Side-chain variants of a minibinder against mycothiol acetyltransferase

The target was mycothiol acetyltransferase from Bacillota.

Target sequence, possibly a single domain of the protein: MVELITAFDKAIIRRLVELEADAFGAGGMNEWQLVPLIRHGHVYVTRKAGEVIGAVQYMLDWHNPKKAYMIGVSIAKEQRGQGVGTGFIKETFTPLAAEGIEEVELTVDPANAAAVKVYKGKLGFTVTEFRRDEYGDGEDRLVMKLSLKKCK

Starting minibinder sequence: SKMFKQVRNKIDLLEEEAGKPADFEFNLFILKKLKKILKDYPEAKKVIEEMIKLQTKVVDKKSMTKKEEKKFRKLTKKLRKIVEKEEAENQ

Computed backbone of the complex, before any changes:
């Protein structure tokens, strides 16, 4: 069951930062990015035994508020490889569609074939663009999109 | 092995239908990664190099003919068979 974070709770923020650091190290988001996303974007979490074990952050496209950009997904280390992330992401599409979101976009490291397979094969995303050096030299990104018009 | 799982995942992506210029660029990226990973597997490397030559032309012209698509799919199947053979021999 996915949960939208709407309350400002220091314990939740610390846990989200912990998940980011565990998943991405120094490249993970901290409070400076996560707090604005909670207040002005959408941060969904999933729990196991009361503990937050996964999080995903969305922001709206400034020029098309029916398009959401998925910024990142983090899953607790002990829960990885069990399909938890795939199911969790898929569960966020229903409330997004209910809010009028028609399209989700993300970027992914094109070298991460396992993630690309999940997005394409299990979540229905399609490749729409290959961006060279998006985050600096050698940091290529594969752009993928999913229509939510069929997710009701 | 962990290496062969990553190779199979990349081959799975190459087997998917690809009709847009971004797909062509992505497939070329994948092939270059496979060449590096499989540098010590000469039979696989030879097929990958042929695929890179084909895919480079496809990327440059931003289109893929039916003949080129058929050849790419045939080479991808050949690569998978070679990798499956190599994986079996290393177990």
């Amino acid at each position: 069951m996915v949960e939208l974070i709407t309350a400002f709770d220091k314990a939740i923020i610390r846990r989200l930062v912990e998940l980011e650091a565990d998943a991405f190290g120094a490249g993970g988001m901290n409070e400076w990015q996560l707090v604005p996303l909670i207040r002005h974007g959408h941060v969904y979490v999933t729990r196991k035994a009361g503990e937050v074990i996964g999080a995903v952050q969305y922001m709206l496209d400034w020029h098309n508020p029916k398009k959401a950009y998925m910024i990142g997904v983090s899953i607790a280390k002990e829960q990885r490889g069990q399909g938890v992330g795939t199911g969790f992401i898929k569960e966020t599409f229903t409330p997004l569609a209910a809010e009028g979101i028609e399209e989700v976009e993300l970027t992914v490291d094109p070298a991460n074939a396992a993630a690309v397979k999940v997005y394409k094969g299990k979540l229905g995303f399609t490749v729409t663009e290959f961006r060279r050096d998006e985050y600096g030299d050698g940091e290529d990104r594969l752009v993928m999109k999913l229509s939510l018009k069929k997710c009701k | 092995s962990k290496m062969f799982k990553q190779v199979r995942n990349k081959i799975d992506l190459l087997e998917e239908e690809a009709g847009k210029p971004a797909d062509f660029e992505f497939n070329l990226f994948i092939l270059k990664k496979l060449k590096k990973i499989l540098k010590d597997y000469p039979e696989a490397k030879k097929v990958i190099e042929e695929m890179i030559k084909l895919q480079t032309k496809v990327v440059d012209k931003k289109s893929m003919t039916k003949k080129e698509e058929k050849k790419f799919r045939k080479l991808t199947k050949k690569l998978r068979k070679i990798v499956e053979k190599e994986e079996a021999e290393n177990q």

All structures and effects on binding described here were computed, and none was measured by experiment.

The first mutant of the binder, K20Y/F26Y/F29I, had far weaker predicted binding than the starting design, which served as the baseline. In that design, loop residue K20 hydrogen-bonded to the backbone of target V127. On the binder's second helix, F26 lay against target P110, V116, F130 and L142, and F29 against P110, A111 and F130. The mutant could not be placed reliably on the target. An added hydroxyl or a lost ring may have suited this nonpolar patch poorly, but the edits could not be judged separately.

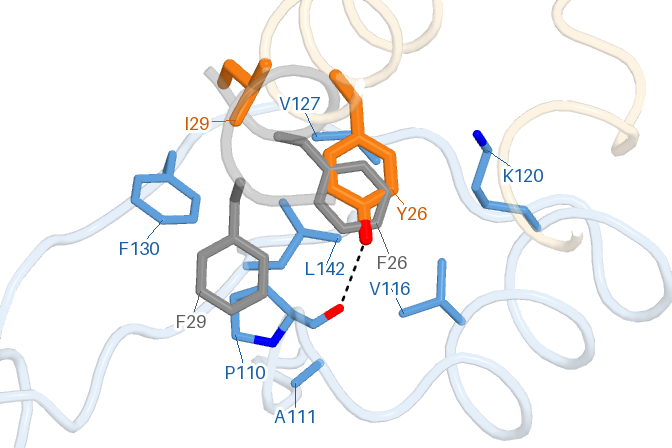
F26Y and F29I near target P110, V116, F130 and L142, with old side chains in gray, new ones in orange and target residues in blue. In every panel, a dashed line is a polar contact in that particular model; the description keeps to bonds found in a majority of the models.

With A22F/E25S/F26V, computed binding went down sharply. Binder A22 had rested against target E129, while E25 had touched target F130 and formed a salt bridge with R132. The edits added bulk to the loop, removed a charge and shrank the side chain on the nonpolar patch. Any of these could have mattered, and the model offered no dependable arrangement from which to decide.

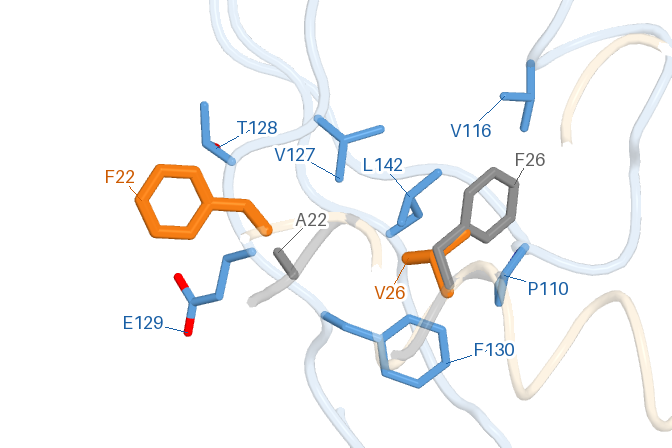
F26V and A22F, laid onto the baseline's pose, near target P110, V116, E129, F130 and L142.

The single edit N9F, in the first helix, greatly reduced predicted binding. The asparagine had lain against target K117 and hydrogen-bonded to it. Phenylalanine cannot make that bond, which suggested that the lysine needed a polar partner here, although the mutant's position was too uncertain to show what the ring did.

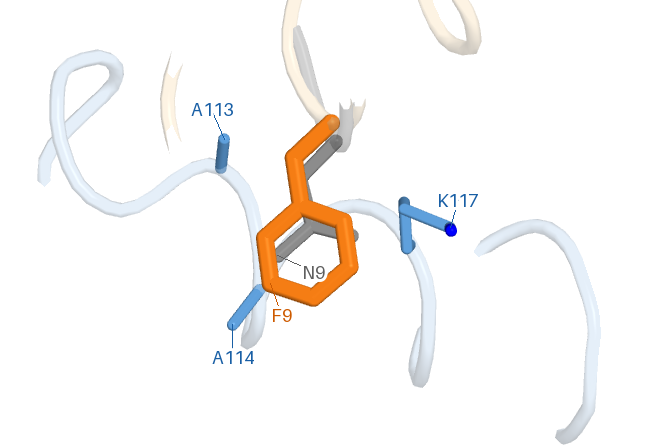
N9F beside target A113, A114 and K117.

A22R made predicted binding much weaker. Because the alanine touched target E129, an arginine might have been expected to gain a salt bridge, yet no well-defined complex emerged. The loop may have lacked room for a long side chain, since a nearby opposite charge helps only if the geometry permits pairing.

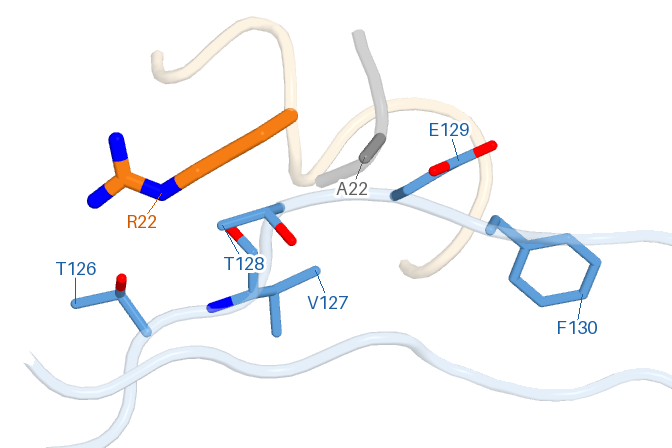
A22R beside the target segment from T126 to F130.

Predicted binding was improved by N9D. The aspartate stayed against target K117 and turned the neutral hydrogen bond into a salt bridge, while binder K10 gained a hydrogen bond to the backbone of target A111. Aspartate has nearly the shape of asparagine, so it probably added charge attraction without disturbing the fit, whereas phenylalanine had offered neither the shape nor the charge. This mutant became the baseline.

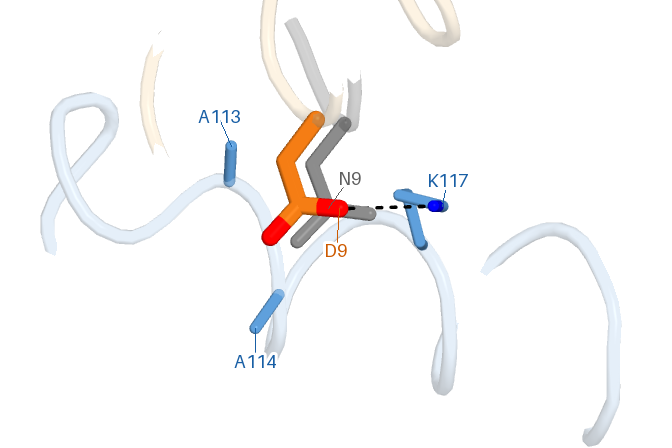
N9D with target A113, A114 and K117.

Computed binding went down for E16I/A22S/F29Y. Isoleucine still touched target K120 but lacked the glutamate's salt bridge. Tyrosine kept target P110 and F130 while losing A111 and D140, both of which F29 reached in this baseline. Binder K10 and K20 also lost their hydrogen bonds to the target backbone, and E25 left target F130. A new hydrogen bond from S22 to the backbone of target V127 and a salt bridge from binder D23 to target K120 evidently did not compensate.

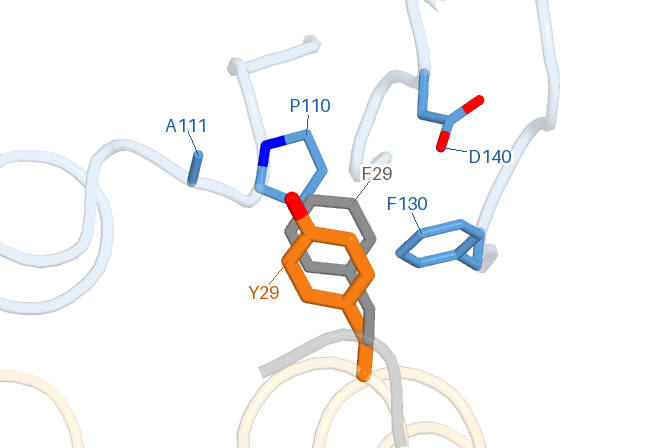
F29Y among target P110, A111, F130 and D140.

E16Q alone reduced predicted binding. The glutamine, on the first helix, remained against target K120, but a hydrogen bond replaced the salt bridge, and binder K10 and K20 again lost their bonds to the target backbone. As glutamine and glutamate are close in size, the result pointed to the value of the charge, mirroring N9D.

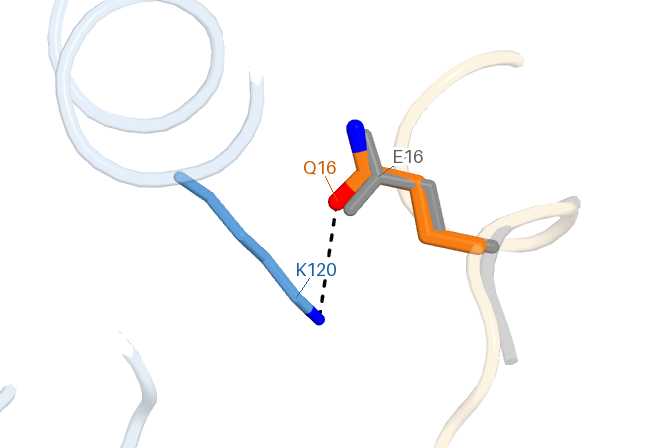
E16Q next to target K120.

For F29M, predicted binding was far weaker. The phenylalanine had covered target P110, A111, F130 and D140, and with methionine the binder had no trustworthy placement. Methionine is nonpolar but flexible, so this site probably favored a rigid, flat ring. That reading fitted the milder loss in the mutant containing F29Y, though other edits clouded the comparison.

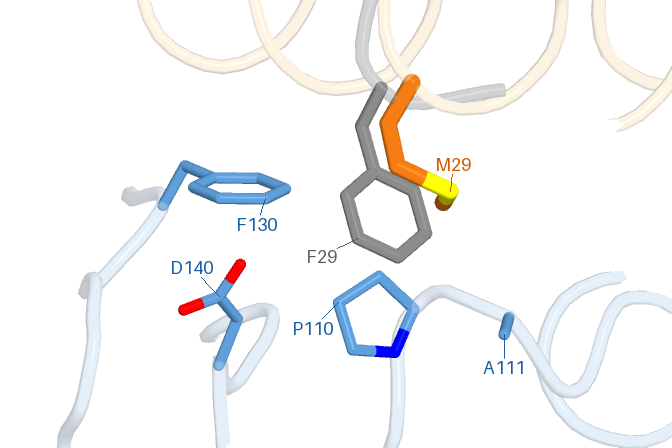
F29M with target P110, A111, F130 and D140.

The combination L13V/E16Q/K20Q lowered computed binding. On the first helix, L13 had spanned target A113, V116 and K117, and the shorter valine no longer reached K117. Q16 touched target K120 without a salt bridge, and Q20 only grazed target V127. Binder D9 gained contact with target A113 and A114, and binder E17 made a backbone hydrogen bond with K120, but binder K10 lost its bond to A111. Since E16Q was unfavorable alone, the cost of the other edits remained unclear.

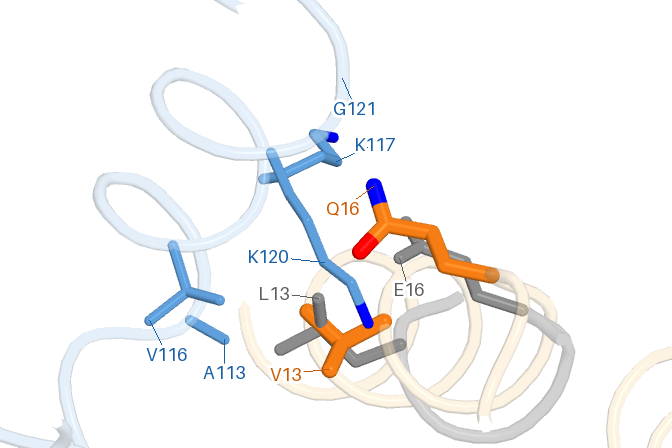
L13V and E16Q facing target A113, V116, K117 and K120.

A22G gave weaker predicted binding. Without the methyl group that had rested on target E129, the residue only skimmed V127, T128 and E129, and the hydrogen bonds from binder K10 and K20 to the target backbone disappeared. Glycine may also have loosened the loop. Taken with A22R, this suggested a position suited to a small side chain.

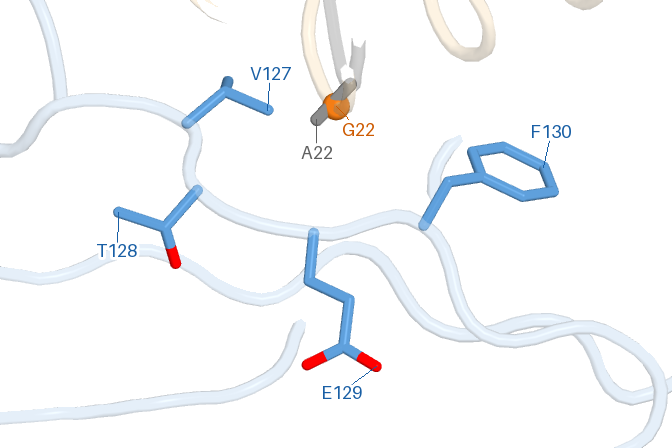
A22G alongside target V127, T128, E129 and F130.

With K10F, computed binding went up by a large margin. The lysine's hydrogen bond to the backbone of target A111 gave way to a ring lying against A111 and A113. Small alanine side chains leave an accessible nonpolar surface, and covering it from the first helix was plausibly worth more than a polar bond that had vanished in several mutants. The baseline now carried N9D/K10F.

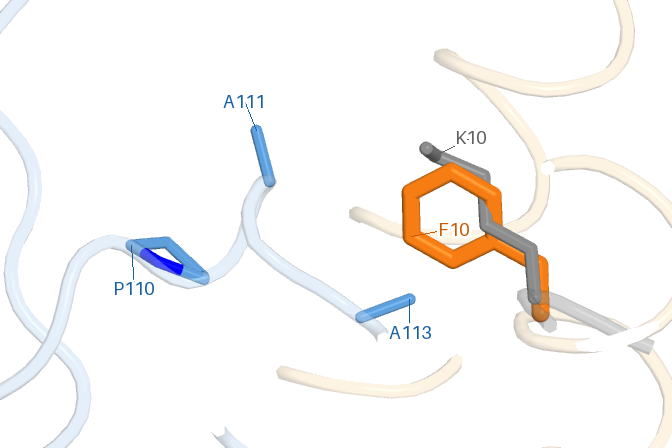
K10F near target P110, A111 and A113.

K33Q left predicted binding essentially unchanged. Lysine and glutamine alike made only glancing contact with target A111, so this position on the second helix seemed too peripheral for its charge to matter. The edit was not kept.

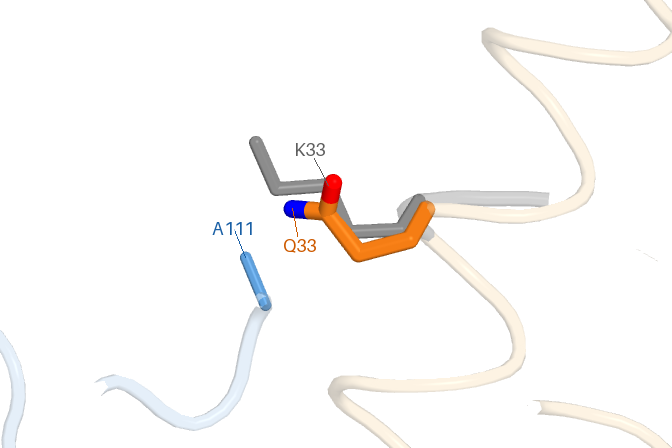
K33Q near target A111.

Predicted binding was reduced in E16F/D23S/F26I. F16 lay against target K120, as E16 did in this baseline, and loop position 23 stayed at the fringe of target V127. I26 retained target P110, F130 and L142 but fell short of V116. Binder E17 gained a salt bridge with target K120, while binder K20 came close to that same positive charge and A22 left target E129. Poorer coverage of the nonpolar patch and repulsion between the lysines were both possible causes.

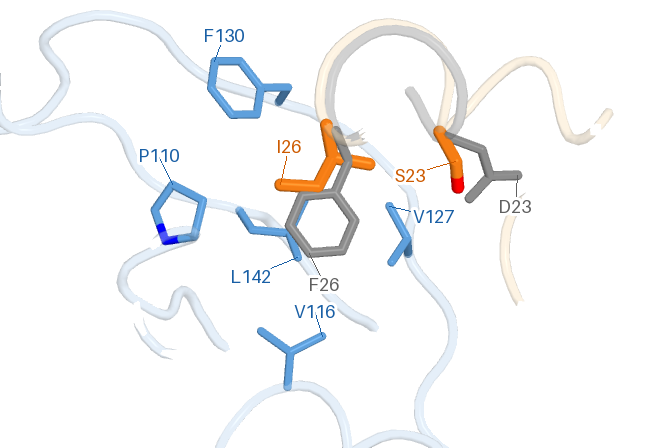
F26I and D23S with target P110, V116, V127, F130 and L142.

E25Y brought computed binding down. The tyrosine, on the second helix, lay against target F130 and R132, whereas glutamate had touched F130 and formed a salt bridge with R132. Contact between a ring and the arginine was apparently a poor exchange for the charge pair.

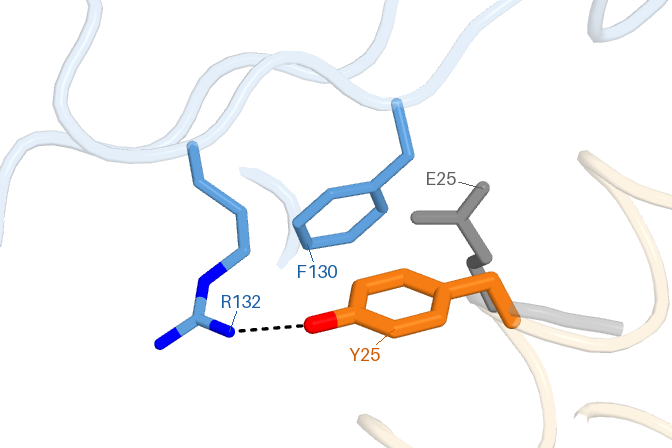
E25Y beside target F130 and R132.

The mutant Q6E/K20N/D23A had stronger predicted binding. N20 hydrogen-bonded to the backbone of target V127, which K20 had only brushed in this baseline. E6 and A23, like their predecessors, hardly reached target A111 and V127, respectively. Elsewhere, binder L13 gained contact with target K120, and binder E17 formed a salt bridge with K120 and touched V127, while A22 parted from target E129. A short, neutral side chain at position 20 may have let this region settle near the target lysine, but no mutant isolated that effect. All three edits entered the baseline.

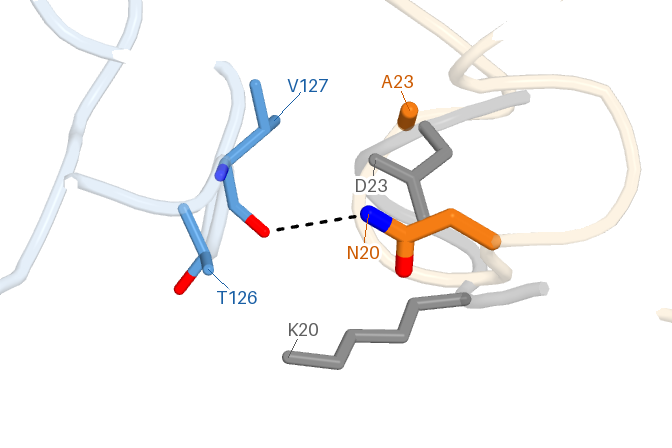
K20N and D23A near target T126 and V127.

With D12E/E25R/F26Q, computed binding fell steeply. On the first helix, E12 preserved the salt bridge to target K117 but lost the aspartate's close packing. R25 still touched target F130, though it brought a positive charge to the neighborhood of R132. Q26 kept only target L142, giving up P110, V116 and F130. Binder N20 lost its bond to target V127, while K33 gained contact with target A111. A polar amide on the nonpolar patch was a likely contributor, though its share could not be separated, and the baseline stood.

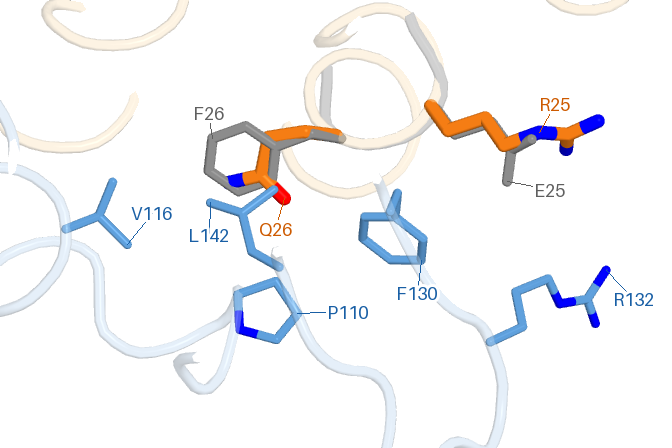
F26Q and E25R facing target P110, V116, F130, R132 and L142.

The best design in the series carried Q6E/N9D/K10F/K20N/D23A. Its predicted binding was far stronger than that of the start, and its interface was modeled with confidence.

Final sequence: SKMFKEVRDFIDLLEEEAGNPAAFEFNLFILKKLKKILKDYPEAKKVIEEMIKLQTKVVDKKSMTKKEEKKFRKLTKKLRKIVEKEEAENQ

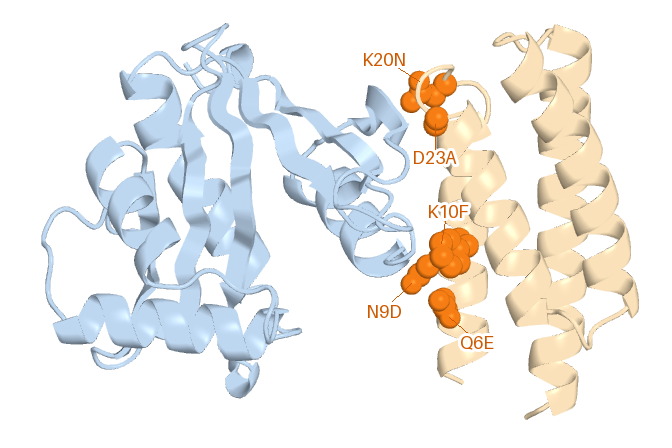
The whole final complex, with the target in pale blue, the binder in pale orange and the side chains that differ from the start as orange spheres.

The predictions favored a binder that covered the target's nonpolar surface and met its lysines with acidic side chains. On the binder's first helix, this meant F10 over target A111 and A113, L13 along A113, V116, K117 and K120, D9 and D12 paired with K117, and E16 and E17 paired with K120. On the second helix, it meant phenylalanines at 26 and 29 over the patch around target P110 and F130, although F26 was only ever changed alongside other residues. Glutamate was preferred to tyrosine at binder position 25, even though its salt bridge to target R132 was absent from the final model. In the loop, the favored design had N20 bonded to the backbone of target V127 and a small A22 resting on target T128.

The single edits that the predictions disfavored were phenylalanine at binder position 9, removal of the negative charge at 16 or 25, arginine or glycine at 22, and methionine in place of the ring at 29. Every combination that replaced binder F26 also had weaker predicted binding, which argued for leaving that ring in place.